Researcher: The binder covers a patch of strands and loops on a bacterial redoxin domain-containing protein, where valines, a proline and a phenylalanine lie among threonines and charged side chains.

The target sequence is MALAAGTAAPDFALQTKTAEGVERVRLSDHRGKDVVVLLFFPAVNTPVCTQEMCDVSAGVHPIFDAVVYGISVDLPWAQEMWAKANDITTPLLSDHKGNVTRAYEAVWPDFDGVGAVSARASFVIDPQGTIVYSEQTPALGDMPNFTKIQQAVESALALA

The starting minibinder, 81 residues long, is DEELDELLDESTVRIRRKAFKEMLKGQSKKDQRKYKKLLGGSGFSAPKKAQKKAFKKFSPEARKAYLKAMRKYKAAREAAQ

This is the structural model for those sequences.
Amino acid sequence: MALAAGTAAPDFALQTKTAEGVERVRLSDHRGKDVVVLLFFPAVNTPVCTQEMCDVSAGVHPIFDAVVYGISVDLPWAQEMWAKANDITTPLLSDHKGNVTRAYEAVWPDFDGVGAVSARASFVIDPQGTIVYSEQTPALGDMPNFTKIQQAVESALALA
Amino acid sequence: DEELDELLDESTVRIRRKAFKEMLKGQSKKDQRKYKKLLGGSGFSAPKKAQKKAFKKFSPEARKAYLKAMRKYKAAREAAQ
């Protein structure tokens, strides 16, 4: 199940595709500055993932004052095409090798016979690099508890 | 340009978001919609290069207002520490 709260968040450097090209995002660059929310999800171009990222991007699930990244095992270009088609503004990070998904213990072993993907798992990481909230939904069709995510963000910001 | 680089490196998402909201108050509704599409919502989480590109599409007046607000909120955070 998802890596437990209280654990040091594994560092990573993942790629994201922007209009400027492929860029690299390193989690530890936020140390001492930001609260970071990681939203792992199974795959682009699926209905629940689309609803989740559209809602986060549009502010239906307001995650104010934190850095928010979506993470999936899709390649950066597939993520970019999907984001453009659906007006998703949340930066998407590519874990195409699955290493970060494994480090966060958020592997969903078999996505309809296709193989391993990321579970729908959410993490709030404080500026010291500690996971202060973790959640994995029981089914891939369930939405994360955005109320608890926002509460964890607010708590982390208050202690910062 | 160099000031924006420094402000982006030193600011938190909270500071950038507050500065953006303050800048929007002085803009027409049309420009507010344009700038929200460029940077609003989760755009404050984007890499620095992408945020700089959005900033370059602001009008000169909006750019000045955004930088002024960023300086203000950065100073306020430092004073509270």
């Amino acid at each position: 199940m998802a890596l437990a709260a209280g654990t040091a968040a594994p560092d990573f450097a993942l790629q994201t595709k922007t209009a400027e090209g492929v860029e690299r995002v390193r989690l530890s660059d936020h140390r001492g500055k930001d609260v970071v929310v990681l939203l792992f999800f199974p795959a682009v171009n699926t209905p629940v993932c689309t609803q989740e990222m559209c809602d986060v991007s549009a502010g239906v699930h307001p995650i104010f004052d934190a850095v928010v990244y979506g993470i999936s095992v899709d390649l950066p270009w597939a993520q970019e095409m999907w984001a453009k088609a659906n007006d998703i503004t949340t930066p998407l990070l590519s874990d195409h090798k699955g290493n970060v998904t494994r480090a966060y213990e958020a592997v969903w072993p078999d996505f309809d016979g296709v193989g391993a993907v990321s579970a729908r798992a959410s993490f709030v990481i404080d500026p010291q690099g500690t996971i202060v909230y973790s959640e994995q939904t029981p089914a891939l069709g369930d939405m994360p508890n955005f109320t608890k995510i926002q509460q964890a963000v607010e708590s982390a910001l208050a202690l910062a | 340009d160099e000031e924006l680089d420094e402000l982006l490196d030193e600011s938190t998402v909270r500071i950038r978001r507050k500065a953006f909201k303050e800048m929007l108050k002085g803009q027409s509704k049309k420009d507010q919609r344009k700038y929200k599409k460029l940077l609003g919502g989760s755009g404050f989480s984007a890499p620095k290069k992408a945020q700089k590109k959005a900033f370059k599409k602001f009008s000169p007046e909006a750019r000045k207002a955004y930088l002024k607000a960023m300086r203000k909120y950065k100073a306020a955070r430092e004073a509270a520490q």

How should I read the outcomes?

Modeller: Every structure and outcome here is a computational prediction, with no measurement behind it. Each step is compared with the parent sequence, the best design up to that point.

Researcher: What does Val13→Ala + Gly40→Ser do to the binder?

Modeller: It is predicted to be tolerated, with no real change, so the parent sequence stays. In helix 2, Val13 lies against target Asp65, Ala66 and Val67. Alanine reaches only Val67 of these, but keeps the backbone hydrogen bond to target Asp34. Ser40, in a loop, grazes target Thr89.

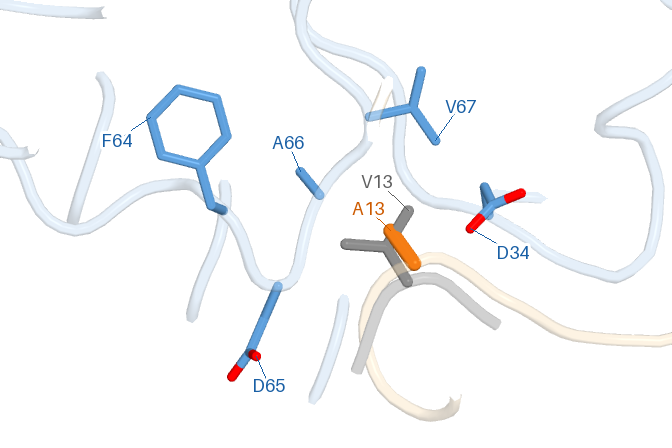
Val13→Ala, with the old side chain gray, the new one orange, and target Asp34 and Phe64 through Val67 blue. Each close-up shows one of several predicted models, with close polar atoms joined by dashes; the text counts only contacts that most of the models share.

Researcher: And Gly43→Lys + Lys68→Glu?

Modeller: The modelled interface improves, and both mutations are carried forward. Loop residue Gly43 hardly reaches target Thr89, whereas lysine's long side chain rests against it. Neighbouring binder Ser42 gains hydrogen bonds to Thr89 and loses its bond to the side chain of target Thr90. Binder position 68, in helix 5, makes no lasting contact either way, so Lys43 is the likelier contributor, though this step cannot separate them.

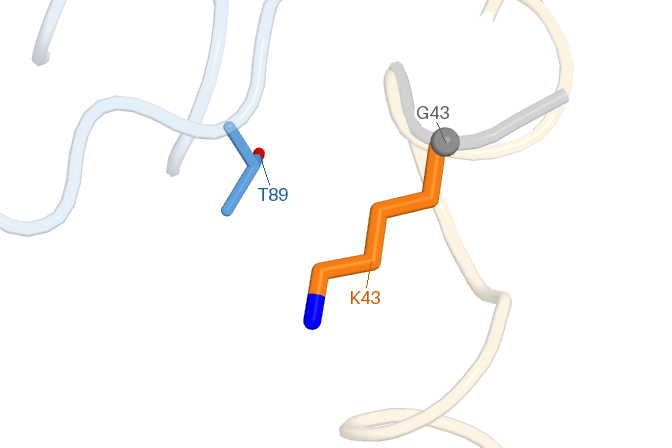
Gly43→Lys beside target Thr89.

Researcher: What about Thr12→Ser + Ser42→Val?

Modeller: This pair is predicted to be advantageous and enters the parent sequence. Both are loop positions. Ser12 stays against target Lys33, without threonine's contact with Asp34. Val42 replaces serine's hydrogen bonds with close packing against target Thr89 and Thr90, whose methyl groups may suit a nonpolar neighbour. Further along, binder Lys49 gains a backbone hydrogen bond to target Glu23, and binder Ala50 meets target Thr18. The gain belongs to the pair.

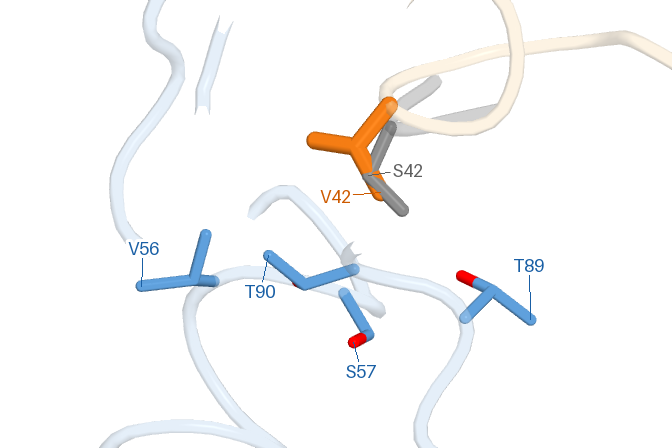
Ser42→Val among target Val56, Ser57, Thr89 and Thr90.

Researcher: How does Ser12→Glu + Val13→Lys fare?

Modeller: The modelled interface deteriorates sharply, and the pair is dropped. The binder can no longer be placed reliably, so its new contacts are unknown. A long, charged lysine may fit poorly where valine nestles against target Asp65 through Val67, but the glutamate could also be responsible.

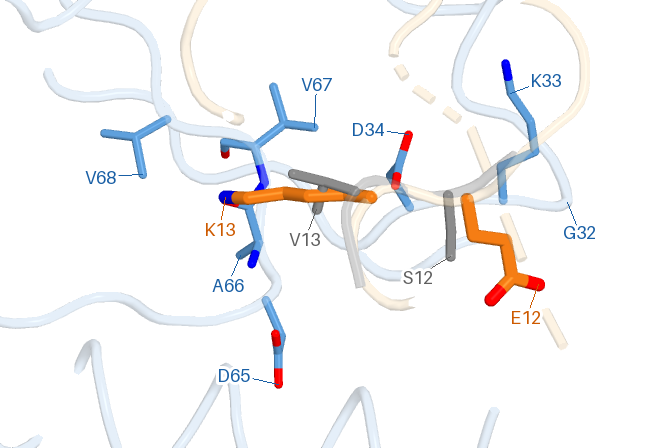
Ser12→Glu + Val13→Lys laid onto the parent's pose, near target Lys33, Asp34 and Asp65 through Val68.

Researcher: What happens with Pro47→Ala + Lys49→Leu?

Modeller: It is predicted to be very damaging. The loop's Pro47 sits against target Thr16, Thr18, Glu23 and Val25, while alanine only brushes Thr18 and Glu23. Leu49, in helix 4, touches target Glu20 and Glu23 but lacks lysine's positive charge, and the backbone bond to Glu23 goes. Binder Ser45 also loses its hydrogen bond to target Val68, suggesting that the whole loop shifts, perhaps for want of proline's rigid ring.

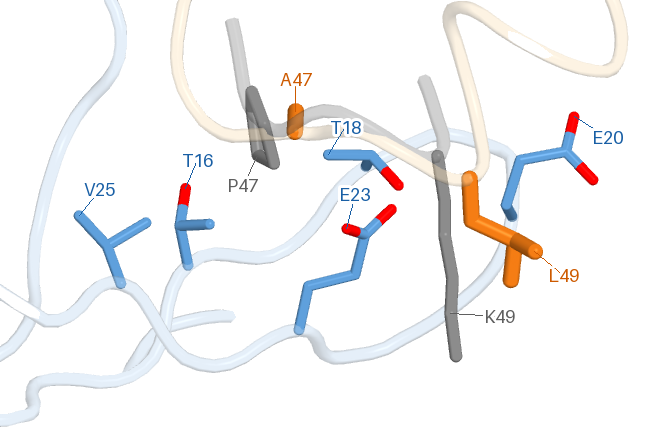
Pro47→Ala + Lys49→Leu with target Thr16, Thr18, Glu20, Glu23 and Val25.

Researcher: And Val13→Ala + Pro47→Ile?

Modeller: The modelled interface deteriorates greatly, leaving no dependable picture of the contacts. Because Ala13 is tolerated in the first step, suspicion falls on replacing proline in the loop. That earlier alanine has a different sequence around it, however, so this remains an inference.

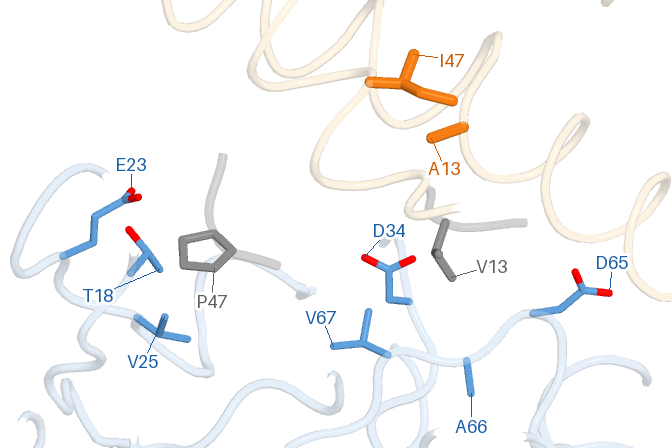
Val13→Ala + Pro47→Ile laid onto the parent's pose, with target Thr18, Glu23, Val25, Asp34 and Val67.

Researcher: What does Lys43→Thr + Pro47→Arg give?

Modeller: A large deterioration in the modelled interface. Thr43 trades lysine's packing for a hydrogen bond to the backbone of target Thr89 and contact with Thr90. Arg47 forms a salt bridge with target Glu23, but proline's broad contact is gone, and binder Ser45 lets go of target Val67, Val68 and Pro91. Binder Arg16 also approaches the like-charged target Lys33. The new polar bonds apparently cannot make up for all that.

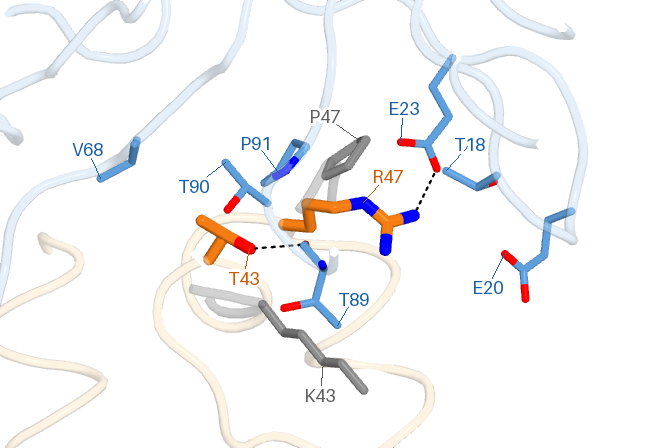
Lys43→Thr + Pro47→Arg with target Thr18, Glu23, Val68 and Thr89 through Pro91.

Researcher: What about Ser45→Gln alone?

Modeller: That mutation is predicted to be severely damaging. Loop residue Ser45 tucks against target Val67, Val68 and Pro91 and hydrogen-bonds to the Val68 backbone. The longer glutamine bonds to the backbone of target Ile63 and Ala66 instead, and binder Pro47 loses target Thr16 and Thr18. Serine's short reach probably keeps the loop seated.

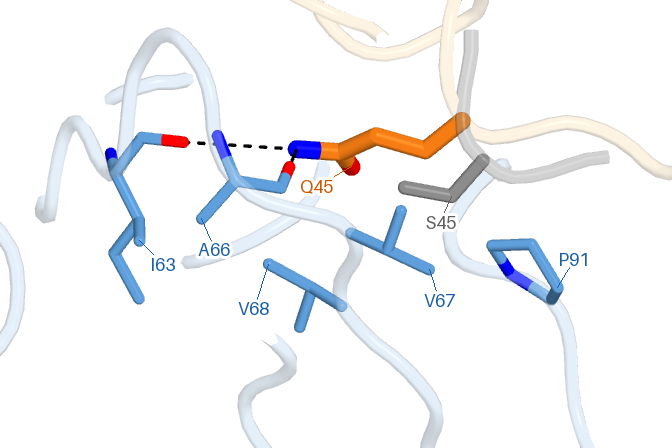
Ser45→Gln with target Ile63, Ala66, Val67, Val68 and Pro91.

Researcher: How does Val13→His turn out?

Modeller: The modelled interface deteriorates markedly. Histidine keeps valine's contacts and even adds a hydrogen bond to the backbone of target Ala66, while binder Lys49 loses its backbone bond to target Glu23. These contacts don't explain so large a loss, though the ring may be an awkward size for the site.

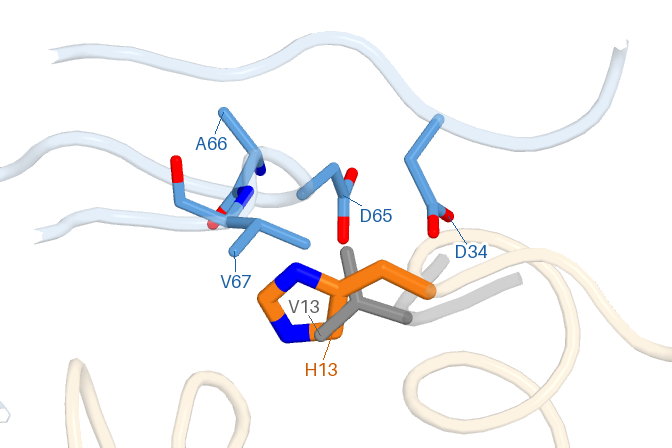
Val13→His beside target Asp34, Asp65, Ala66 and Val67.

Researcher: And Ser45→Leu?

Modeller: It is predicted to be highly damaging. Leucine still lies against target Val67, Val68 and Pro91, but has no hydroxyl to bond with the Val68 backbone. Binder Arg17 loses its salt bridge to target Asp65, although it and binder Arg14 gain bonds to the target backbone. Taken with glutamine, this suggests that filling the site is not enough without serine's particular hydrogen bond.

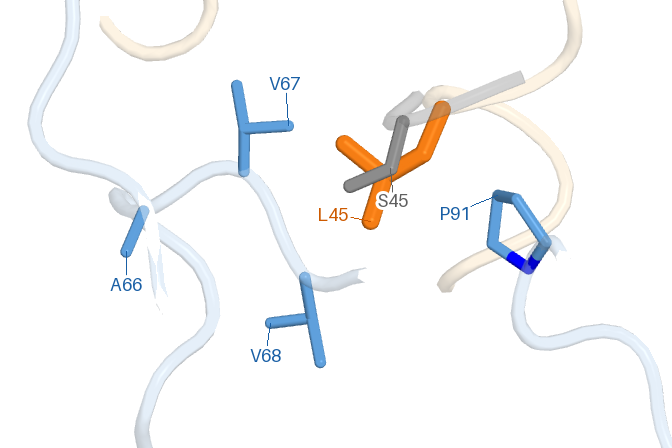
Ser45→Leu among target Ala66, Val67, Val68 and Pro91.

Researcher: What comes of Val13→Leu + Lys49→Tyr?

Modeller: The modelled interface deteriorates, so the parent sequence stands. Leucine reproduces valine's contacts, and tyrosine keeps those with target Glu23 while adding Glu20. The contacts offer no clear cause. Extra bulk at binder position 13 and the loss of a positive charge beside the target's glutamates are both plausible.

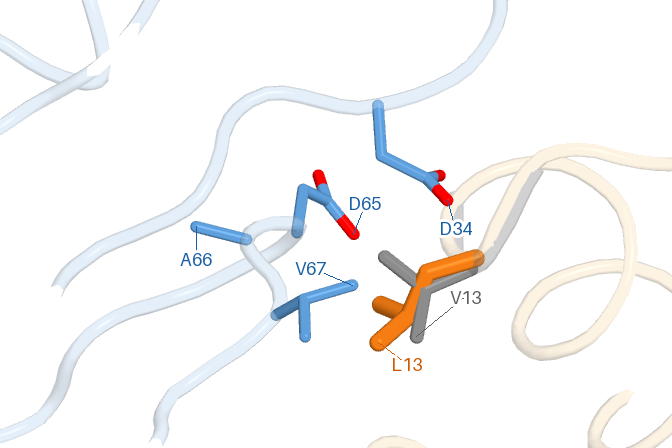
Val13→Leu with target Asp34, Asp65, Ala66 and Val67.

Researcher: What is the effect of Ser12→Tyr?

Modeller: It is predicted to be very damaging, and the binder's position on the target becomes uncertain. Serine, like threonine before it, rests against target Lys33. This short loop between helices may have no room for an aromatic ring.

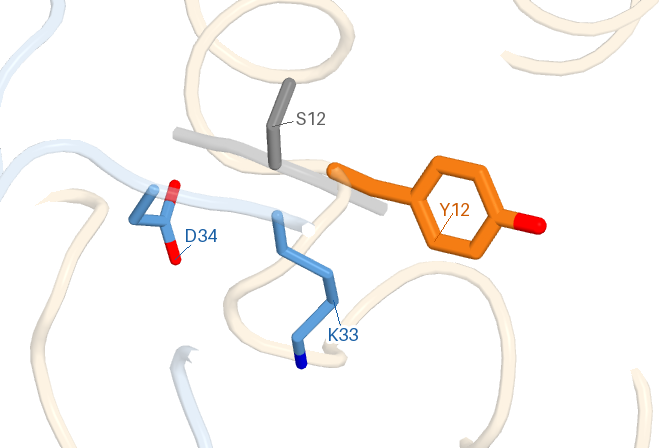
Ser12→Tyr laid onto the parent's pose, beside target Lys33 and Asp34.

Researcher: And Lys43→Ile?

Modeller: The modelled interface deteriorates steeply. Lysine leans on target Thr89, whereas isoleucine finds no consistent partner. Binder helix 4 also gives up contacts with target Thr18, Glu20 and Glu23. A side chain that branches close to the backbone may reshape the loop and disturb the helix that follows.

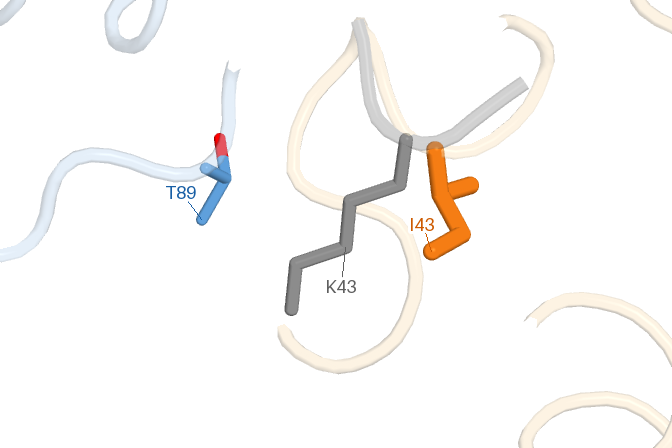
Lys43→Ile with target Thr89.

Researcher: How about Val13→Arg + Pro47→Ile?

Modeller: Together they are predicted to be severely damaging, and no trustworthy arrangement of the complex emerges. Arginine brings length and charge to valine's compact site, while isoleucine removes the ring that lies against target Thr18 and Glu23. Either could account for the loss.

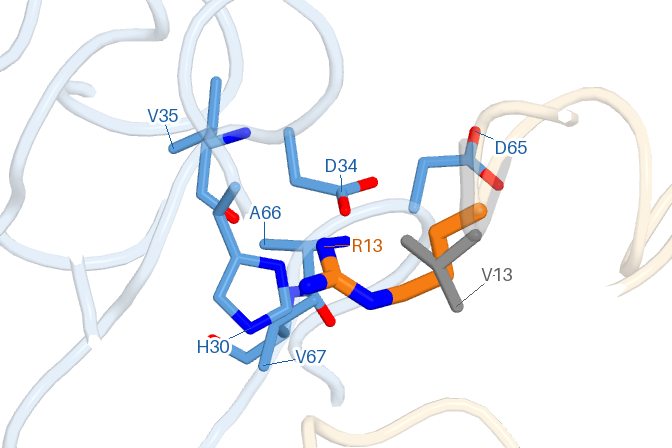
Val13→Arg laid onto the parent's pose, near target His30, Asp34, Val35 and Asp65 through Val67.

Researcher: What does Glu10→Val do?

Modeller: It is predicted to be advantageous, and Val10 joins the parent sequence. This helix 1 position only skims target Lys33 before and after, so direct contact doesn't explain the gain. Elsewhere, binder Arg14 gains a hydrogen bond to the backbone of target Leu157, and binder Val42 reaches target Phe64. Contacts with target Ala66 and Thr16 lapse, as does the backbone bond to Glu23. The binder may simply settle a little differently.

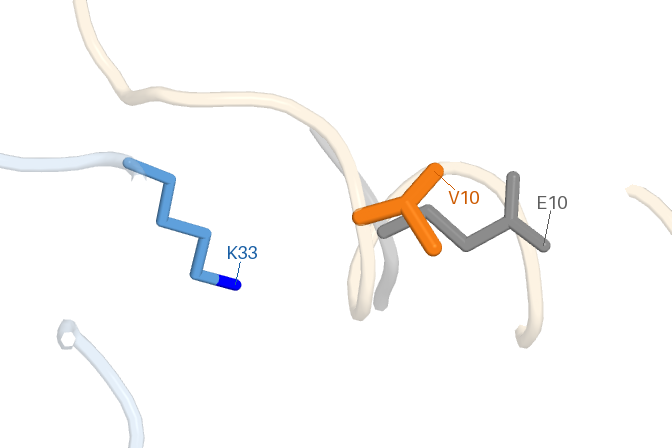
Glu10→Val near target Lys33.

Researcher: And Gly41→Ala + Ser45→Asn?

Modeller: The modelled interface deteriorates badly. Loop residue Gly41 makes glancing contact with target Phe64, which both Ala41 and neighbouring Val42 lose. Asn45 stays against target Val67 and Pro91 but misses the Val68 backbone bond, as glutamine and leucine do. That loss may be the cause, though glycine's flexibility could matter too.

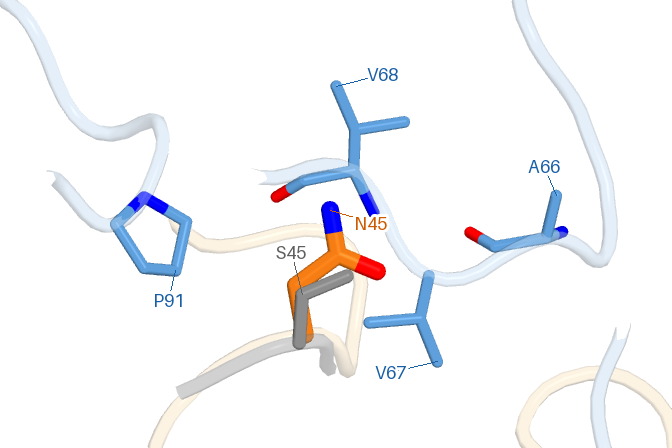
Ser45→Asn with target Ala66, Val67, Val68 and Pro91.

Researcher: What follows from Val10→Glu + Lys43→Glu?

Modeller: The pair is predicted to be damaging and is not kept. Binder position 10 still only brushes target Lys33. Glu43 remains against target Thr89 and adds a hydrogen bond to it, while binder Lys53 loses its packing against target Glu20. Undoing the favourable Val10 could suffice as an explanation, so the effect of reversing the charge at 43 is unresolved.

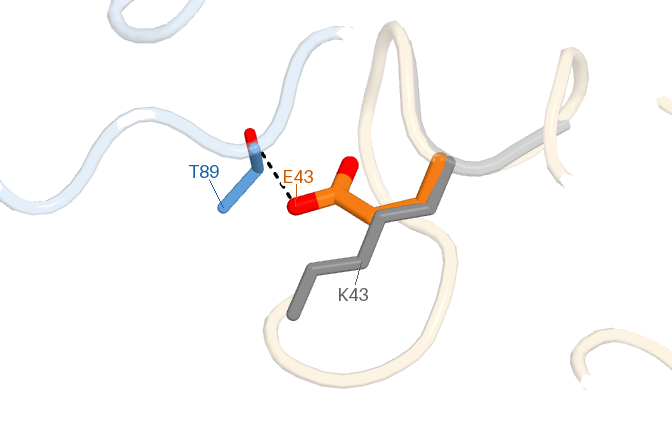
Lys43→Glu beside target Thr89.

Researcher: How does Val13→Phe + Ser45→Asn fare?

Modeller: The modelled interface deteriorates drastically, with the binder too uncertainly placed to read its contacts. Phenylalanine may crowd valine's site by target Asp65 and Val67, and asparagine replaces the serine that bonds to target Val68. Their separate shares are unknown.

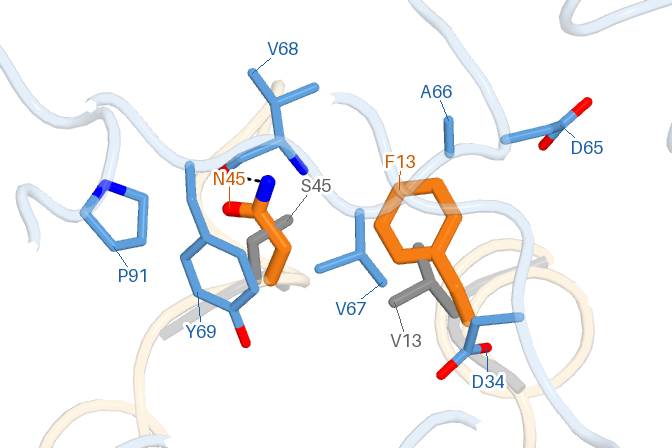
Val13→Phe + Ser45→Asn laid onto the parent's pose, with target Asp34, Asp65 through Tyr69 and Pro91.

Researcher: Which design comes out best overall?

Modeller: The one carrying Glu10→Val + Thr12→Ser + Ser42→Val + Gly43→Lys + Lys68→Glu. Its modelled interface improves greatly on the start and is predicted with confidence.

Its sequence is DEELDELLDVSSVRIRRKAFKEMLKGQSKKDQRKYKKLLGGVKFSAPKKAQKKAFKKFSPEARKAYLEAMRKYKAAREAAQ

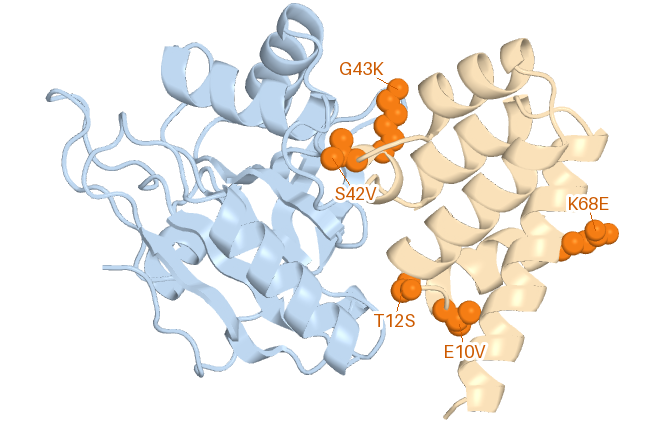
The whole final complex, with the target pale blue, the binder pale orange and the side chains that differ from the start as orange spheres.

Researcher: So what does this target want from a binder?

Modeller: The predictions favor compact side chains where the binder lies close to the target. In the binder's long loop, that means Ser45 bonding to the backbone of target Val68, and Pro47 against target Thr18 and Glu23, although proline is only ever replaced alongside another mutation. The favored loop also sets nonpolar Val42 against target Phe64, Thr89 and Thr90, and long, unbranched Lys43 against Thr89.

Nearer the binder's N-terminus, they favor valine at 10, a small residue at 12 beside target Lys33, and Val13 against target Asp65 and Val67, with alanine tolerated there in one setting. Positive charges complete the modelled interface: binder Arg17 pairs with target Asp65 and binder Lys53 with target Glu20, though neither is varied, and binder Lys49 lies by target Glu20 and Glu23.

The predictions argue against bulky residues at binder positions 12 and 13, isoleucine at 43, larger replacements for Ser45 and giving up Pro47. They also suggest that a new hydrogen bond or salt bridge is a poor trade when it unseats the loop.